Reading a nanobody interface on a WG repeat-containing protein

The target is a WG repeat-containing protein from a Poribacteria bacterium, or possibly one domain of it: MIADKKDRPKTIDQDKRIVISSPSNGKTPFSDGLAAIKVGKKWGFIDDDGKMIIQPQFEEANSFSEGSAKVKFNGQWVRIDKTGTITGQVE

The starting binder is a nanobody of 122 residues: QVQLQESGGGLVQPGGSLTLSCAASGYTTAEAVTGWFRQAPGKENEGVAAIKGEGGKTTYADSVKGRFTISRDNAKDTVYLRMNSLKPEDTAIYYCASWRFDSRTGEIYFYWGQGTQVTVSS

Residues are numbered sequentially along each chain, not by an antibody scheme. All structures and binding outcomes here come from computation, and none has been measured.

The binder's CDR3 runs alongside the target's K16–S22 stretch, pairing backbone to backbone, and reaches target P29, F30 and I37. Its CDR2 faces the target's D49–K51 loop, while its framework meets target V39, K42, M52 and Q55. The starting design is our first lead.

1. Y109, in the binder's CDR3, rests on target V19. Is Y109→E tolerated without loss of predicted affinity? Result: Yes, predicted affinity is about unchanged. The glutamate finds no steady partner and the pose shifts, with binder I108 trading target F30 for I20. These adjustments may offset the lost contact. The lead stays as it is.

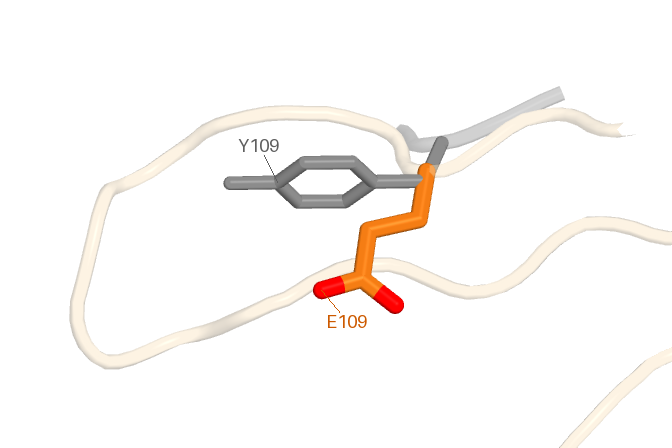
Y109→E with the old binder laid onto the new pose, the old side chain gray and the new one orange; target residues, blue in the close-ups, are too distant to be drawn here. Throughout, dashed lines are the polar contacts of just the one model drawn; the description keeps to bonds found in a majority of the models.

2. Binder G106, in CDR3, makes a backbone hydrogen bond with target S22. Is G106→N predicted to bind more strongly or more weakly than the current lead? Result: Neither, it is about on par. The asparagine only grazes target I20, S22, G26 and K27, apparently fitting without gaining a firm hold. We keep the glycine.

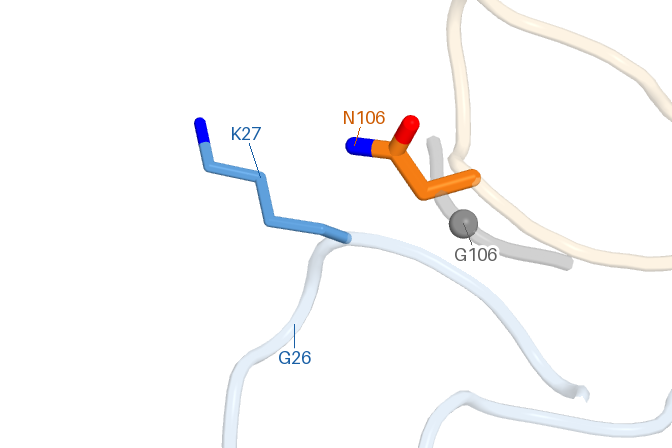
G106→N beside target G26 and K27.

3. Y109→F removes the hydroxyl from the binder ring that lies on target V19. In which direction, if any, does predicted binding move? Result: It shows no real change. The phenylalanine brushes target I18 and V19, suggesting that the hydroxyl contributes little in this design. The lead is unchanged.

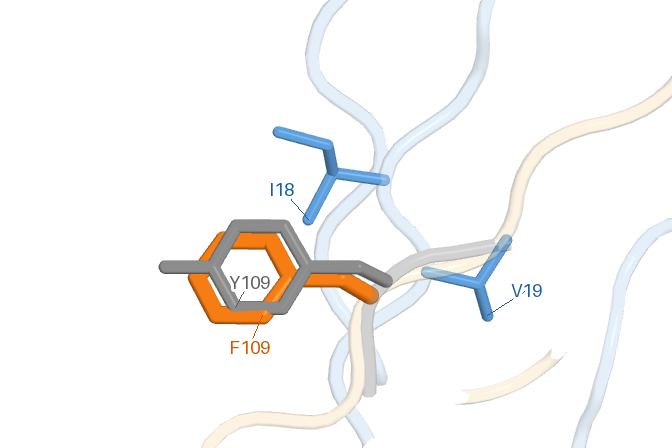
Y109→F near target I18 and V19.

4. Binder W99, in CDR3, packs against target F30, I46, D48 and G50. What verdict would you give W99→L? Result: Strongly unfavourable; predicted binding falls steeply, and no reliable pose emerges. Leucine is hydrophobic too, but probably cannot span the surface that the broad indole ring covers. Tryptophan stays.

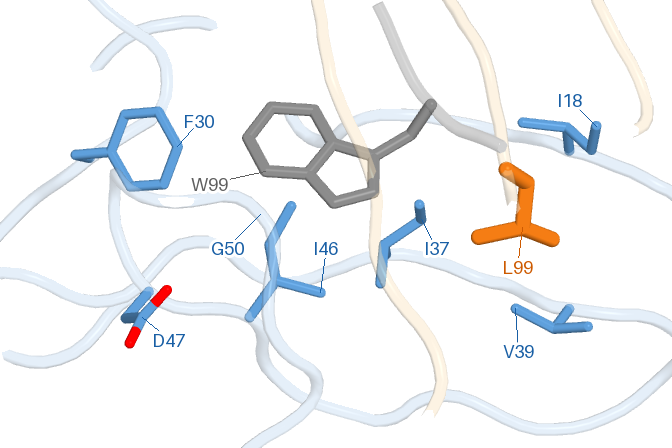
W99→L among target I18, F30, I37, V39, I46, D47 and G50.

5. Binder T59, in CDR2, sits against target K51. Does T59→I favour binding in the model or disfavour it? Result: It disfavours it heavily, and the complex cannot be placed with confidence. A purely aliphatic group may suit this charged loop poorly, though there are no contacts to check that against. The mutant is dropped.

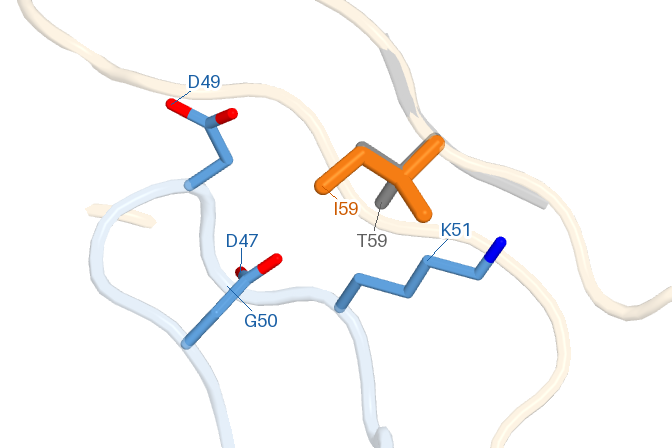
T59→I laid onto the earlier design's pose, near target D47, D49, G50 and K51.

6. Suppose we can only afford mutants expected to improve binding. Does T59→W, replacing the same binder threonine against target K51, qualify? Result: It qualifies; predicted binding goes up. The tryptophan packs on both target D49 and K51. Binder W99 gains a hydrogen bond to the target's G50 backbone while leaving I46, and binder K65 no longer sits near the like charge of target K51. A flat ring can lie along a lysine side chain in a way isoleucine cannot, which may explain the contrast. This mutant becomes the current lead.

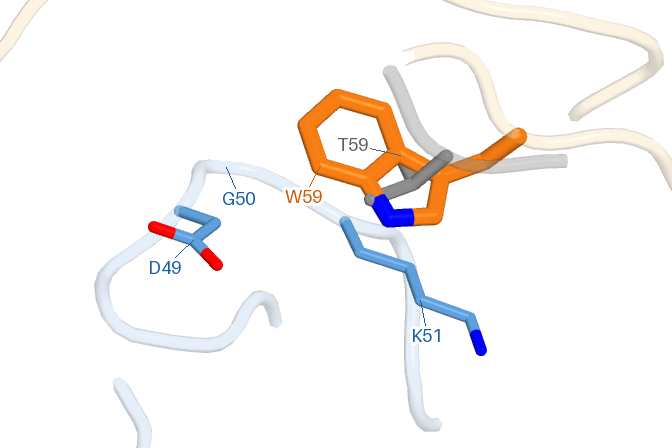
T59→W beside target D49, G50 and K51.

7. In the current lead, binder Y109 still lies on target V19. Is Y109→N tolerated without loss of predicted affinity? Result: No, predicted affinity drops. The asparagine holds no lasting contact, and binder E107 loses its hydrogen bond to target S21. Glutamate also gave up V19, at no cost in the starting design, so that loss alone is an incomplete explanation. We keep Y109.

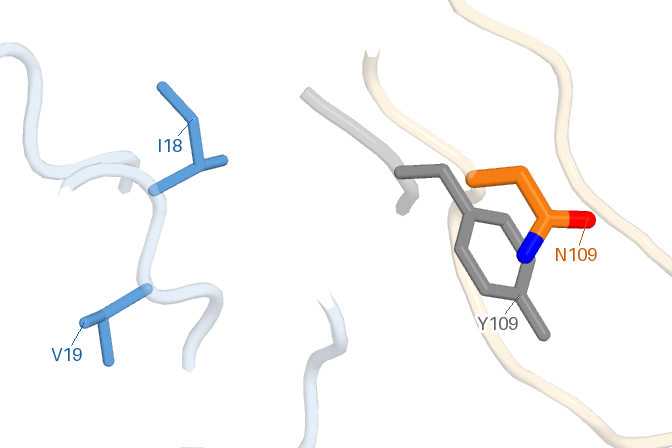
Y109→N near target I18 and V19.

8. Binder Y111, in CDR3, packs against target R17. Is Y111→S a stronger or weaker predicted binder than the current lead? Result: Much weaker. Serine makes no steady contact, binder W99 loses its hydrogen bond to target G50, and the salt bridge from binder E44 to target K42 disappears. An aromatic face pairs well with arginine, and this pairing may steady the wider interface. The mutant is set aside.

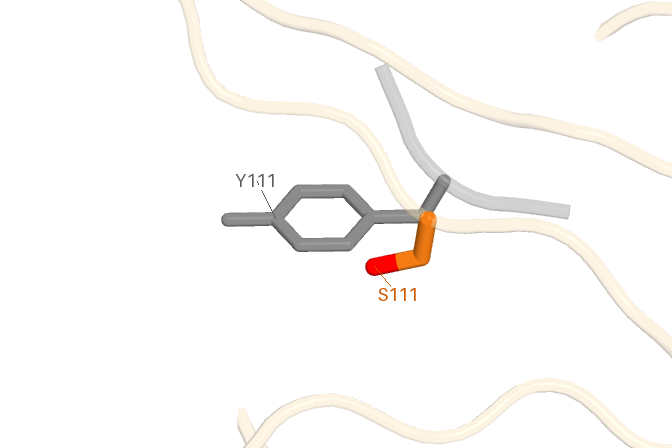
Y111→S with the old binder laid onto the new pose, and no target residue near enough to draw.

9. Binder W99 now packs on target I37 and G50 and hydrogen-bonds to the G50 backbone. Which way does W99→M move predicted binding? Result: Sharply downward. Methionine packs only on target I46, the pose shifts, and binder E107 lets go of target V19 and S21. Like leucine, methionine lacks both the wide ring and its NH donor, which probably accounts for the loss. The lead stands.

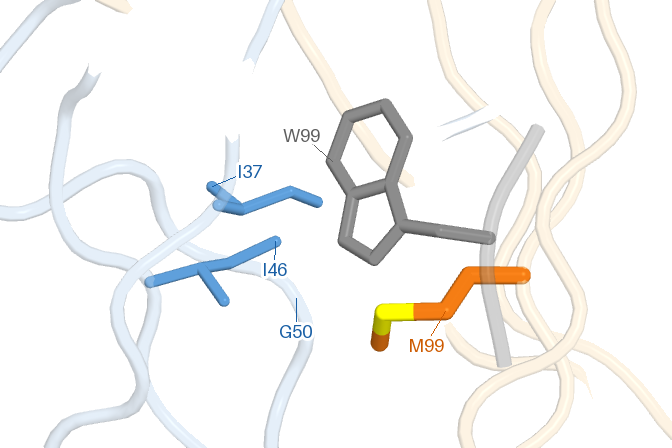
W99→M near target I37, I46 and G50.

10. Y111→E replaces the binder ring on target R17 with an acid. What is your verdict? Result: Very unfavourable; predicted binding falls a long way. Despite the opposite charges, no salt bridge forms, nor any other steady contact from the glutamate. The pose moves, and the hydrogen bonds from binder W99 and E107 are lost. Charge seems a poor substitute for ring packing, so tyrosine remains.

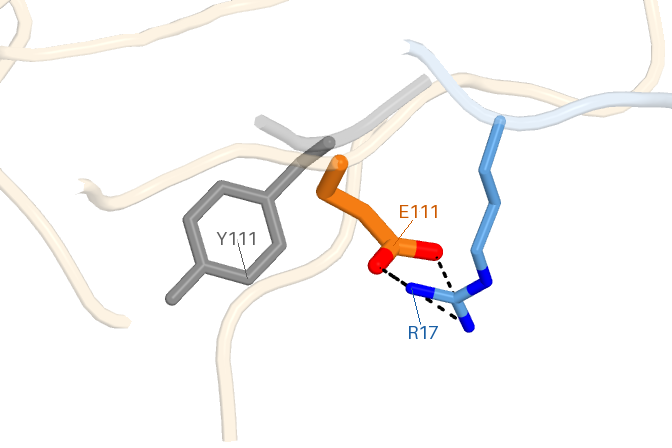
Y111→E with the old binder laid onto the new pose, near target R17.

11. W99→E puts an acid where the binder's indole meets target I37 and G50. Does the model favour or disfavour it? Result: It strongly disfavours it, giving no trustworthy pose. Besides removing the ring, the mutation would probably bury a charge among hydrophobic side chains, close to an acidic target loop. We retain W99.

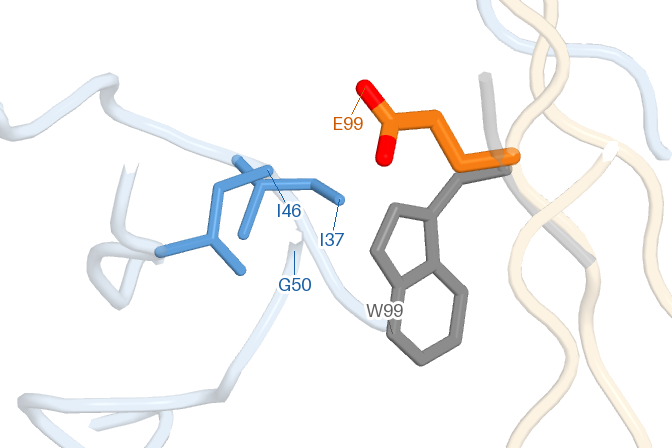
W99→E laid onto the earlier design's pose, near target I37, I46 and G50.

12. Y109→W enlarges the binder ring that touches target V19. Does it earn a place if we pay only for predicted gains? Result: It does not; predicted binding goes down. The tryptophan packs on target I18 instead, and binder E107 loses its hydrogen bond to target S21. The larger ring may disturb how this strand lies, though the contacts do not settle the cause. The lead is unchanged.

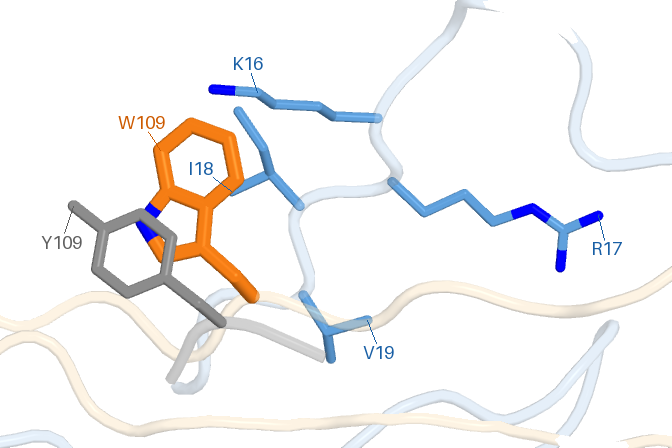
Y109→W beside target K16, R17, I18 and V19.

13. Binder K57, in CDR2, forms a salt bridge with target D49. Is K57→N tolerated without loss of predicted affinity? Result: No, the model shows a loss. Shorter and uncharged, asparagine keeps no steady contact with the target. New packing elsewhere, such as binder W59 on target M52, apparently cannot repay the missing charge pair. Lysine stays.

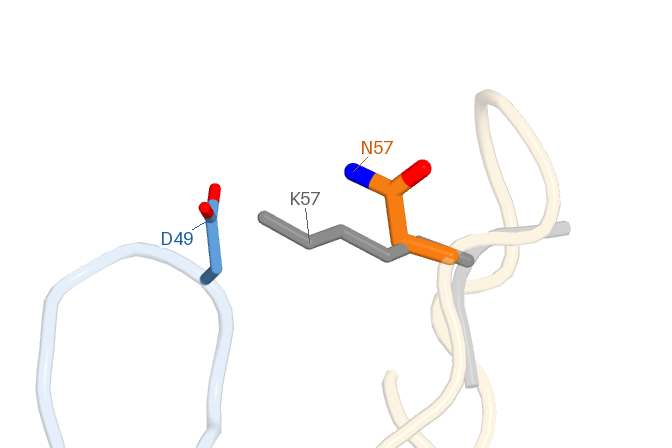
K57→N near target D49.

14. Y111→R swaps the binder tyrosine on target R17 for an arginine. Is it predicted to be stronger or weaker than the current lead? Result: Far weaker, with no dependable pose. The aromatic ring is gone again, and a positive charge beside target K16 and R17 may add repulsion. The mutant is not kept.

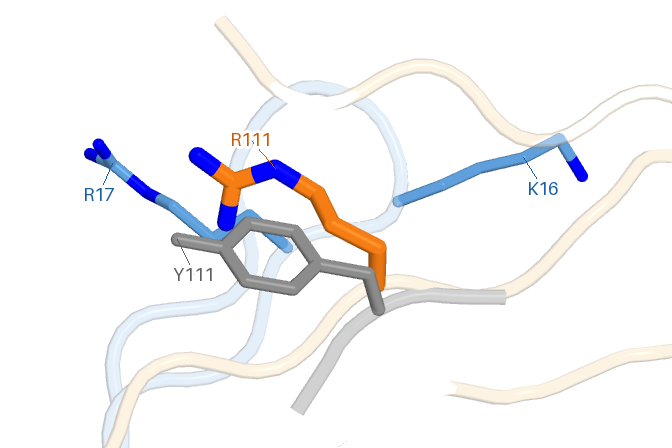
Y111→R laid onto the earlier design's pose, near target K16 and R17.

15. In the current lead, binder G106 only skims target I20, S21, S22, K27 and P29. In which direction, if any, does G106→N move predicted binding in this design? Result: Steeply upward. The asparagine hydrogen-bonds to the backbone of target G26 and packs on K27 and T28, although binder E107 loses its contacts with target S21. The same mutation was neutral before T59→W, so W59 may settle the binder where the amide can reach this loop. T59→W/G106→N becomes the current lead.

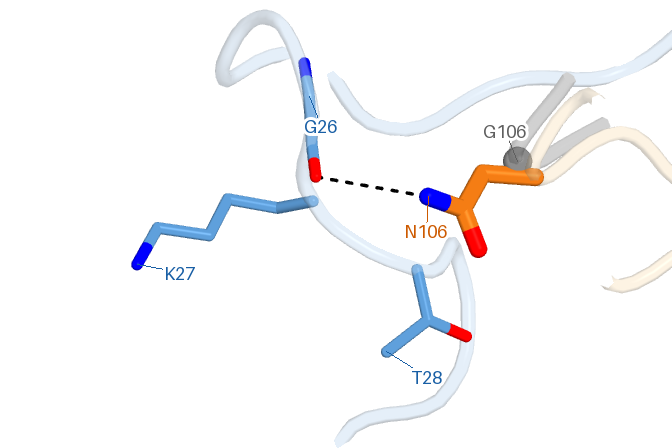
G106→N beside target G26, K27 and T28.

16. Binder N106 bonds to the target's G26 backbone and lies against K27 and T28. What verdict would you give N106→D? Result: Strongly unfavourable; predicted binding drops a great deal. Aspartate keeps the packing but loses the hydrogen bond, and makes no salt bridge with target K27. The two side chains are nearly the same shape, so the likely difference is the amide NH2, which can donate to a backbone carbonyl as a carboxylate cannot. Asparagine stays.

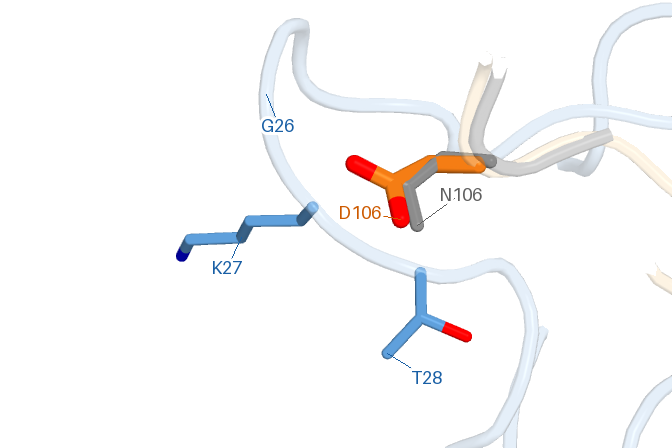
N106→D beside target G26, K27 and T28.

17. Binder F101, in CDR3, packs on target P29 and F30. Does F101→R favour or disfavour predicted binding? Result: It disfavours it by a wide margin. Arginine still touches target F30 and gains a salt bridge with D48, but the pose shifts and binder N106 loses its hold on target G26 and K27. The new charge pair seems to cost more in positioning than it returns. We keep F101.

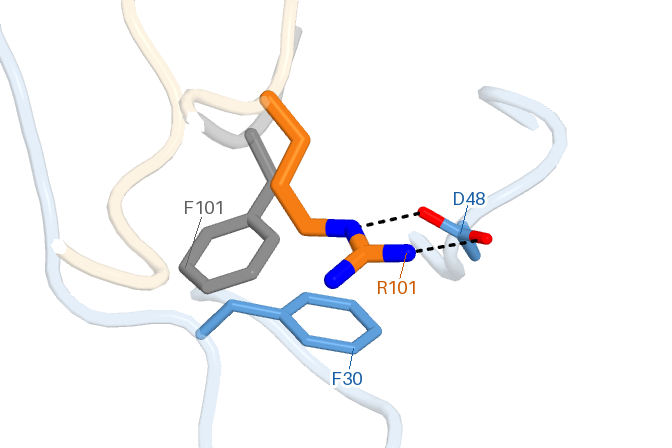
F101→R with the old binder laid onto the new pose, near target F30 and D48.

18. Y111→G removes the binder side chain that lies on target R17. Does it make a shortlist reserved for predicted improvements? Result: It does not; predicted binding falls sharply. Glycine has no steady contact, the pose shifts, and binder W99 loses target I37 and its bond to G50. The missing ring is again the likely cause, perhaps compounded by a more flexible strand. The lead stands.

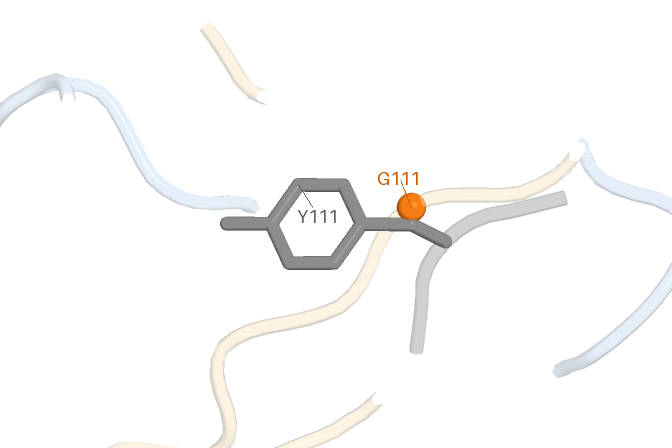
Y111→G with the old binder laid onto the new pose, and no target residue within drawing range.

The best design overall carries T59→W/G106→N, has a confidently modelled interface, and is predicted to bind far better than the start: QVQLQESGGGLVQPGGSLTLSCAASGYTTAEAVTGWFRQAPGKENEGVAAIKGEGGKTWYADSVKGRFTISRDNAKDTVYLRMNSLKPEDTAIYYCASWRFDSRTNEIYFYWGQGTQVTVSS

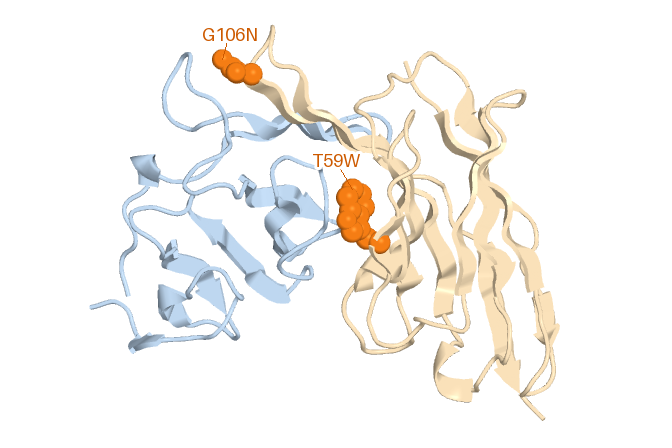
The whole final complex, target pale blue and binder pale orange, with the side chains changed by T59→W/G106→N as orange spheres.

So what does this target want? The predictions favour aromatic rings at four binder positions: W99 against target I37 and the G50 backbone, Y111 on target R17, F101 on target P29 and F30, and W59 across target D49 and K51. They also favour a positive K57 facing target D49 and, with W59 in place, an amide donor at binder 106 for the target's G26 backbone. Binder 109 is less clear-cut: the starting design accepts glutamate or phenylalanine, while the W59 design prefers tyrosine to asparagine or tryptophan.

Beneath these side chains, binder I108, F110 and W112 pair with the backbone of target I20, I18 and K16, and binder F37, E44 and K52 meet target V39, K42 and D49 respectively. None of these was mutated, so their importance is inferred from the structure alone.

The predictions argue against replacing W99 with an aliphatic or acidic residue, taking the ring from binder 111, or placing isoleucine at 59. They also warn against adding a charge at binder 101, 106 or 111 simply because an opposite charge lies nearby on the target.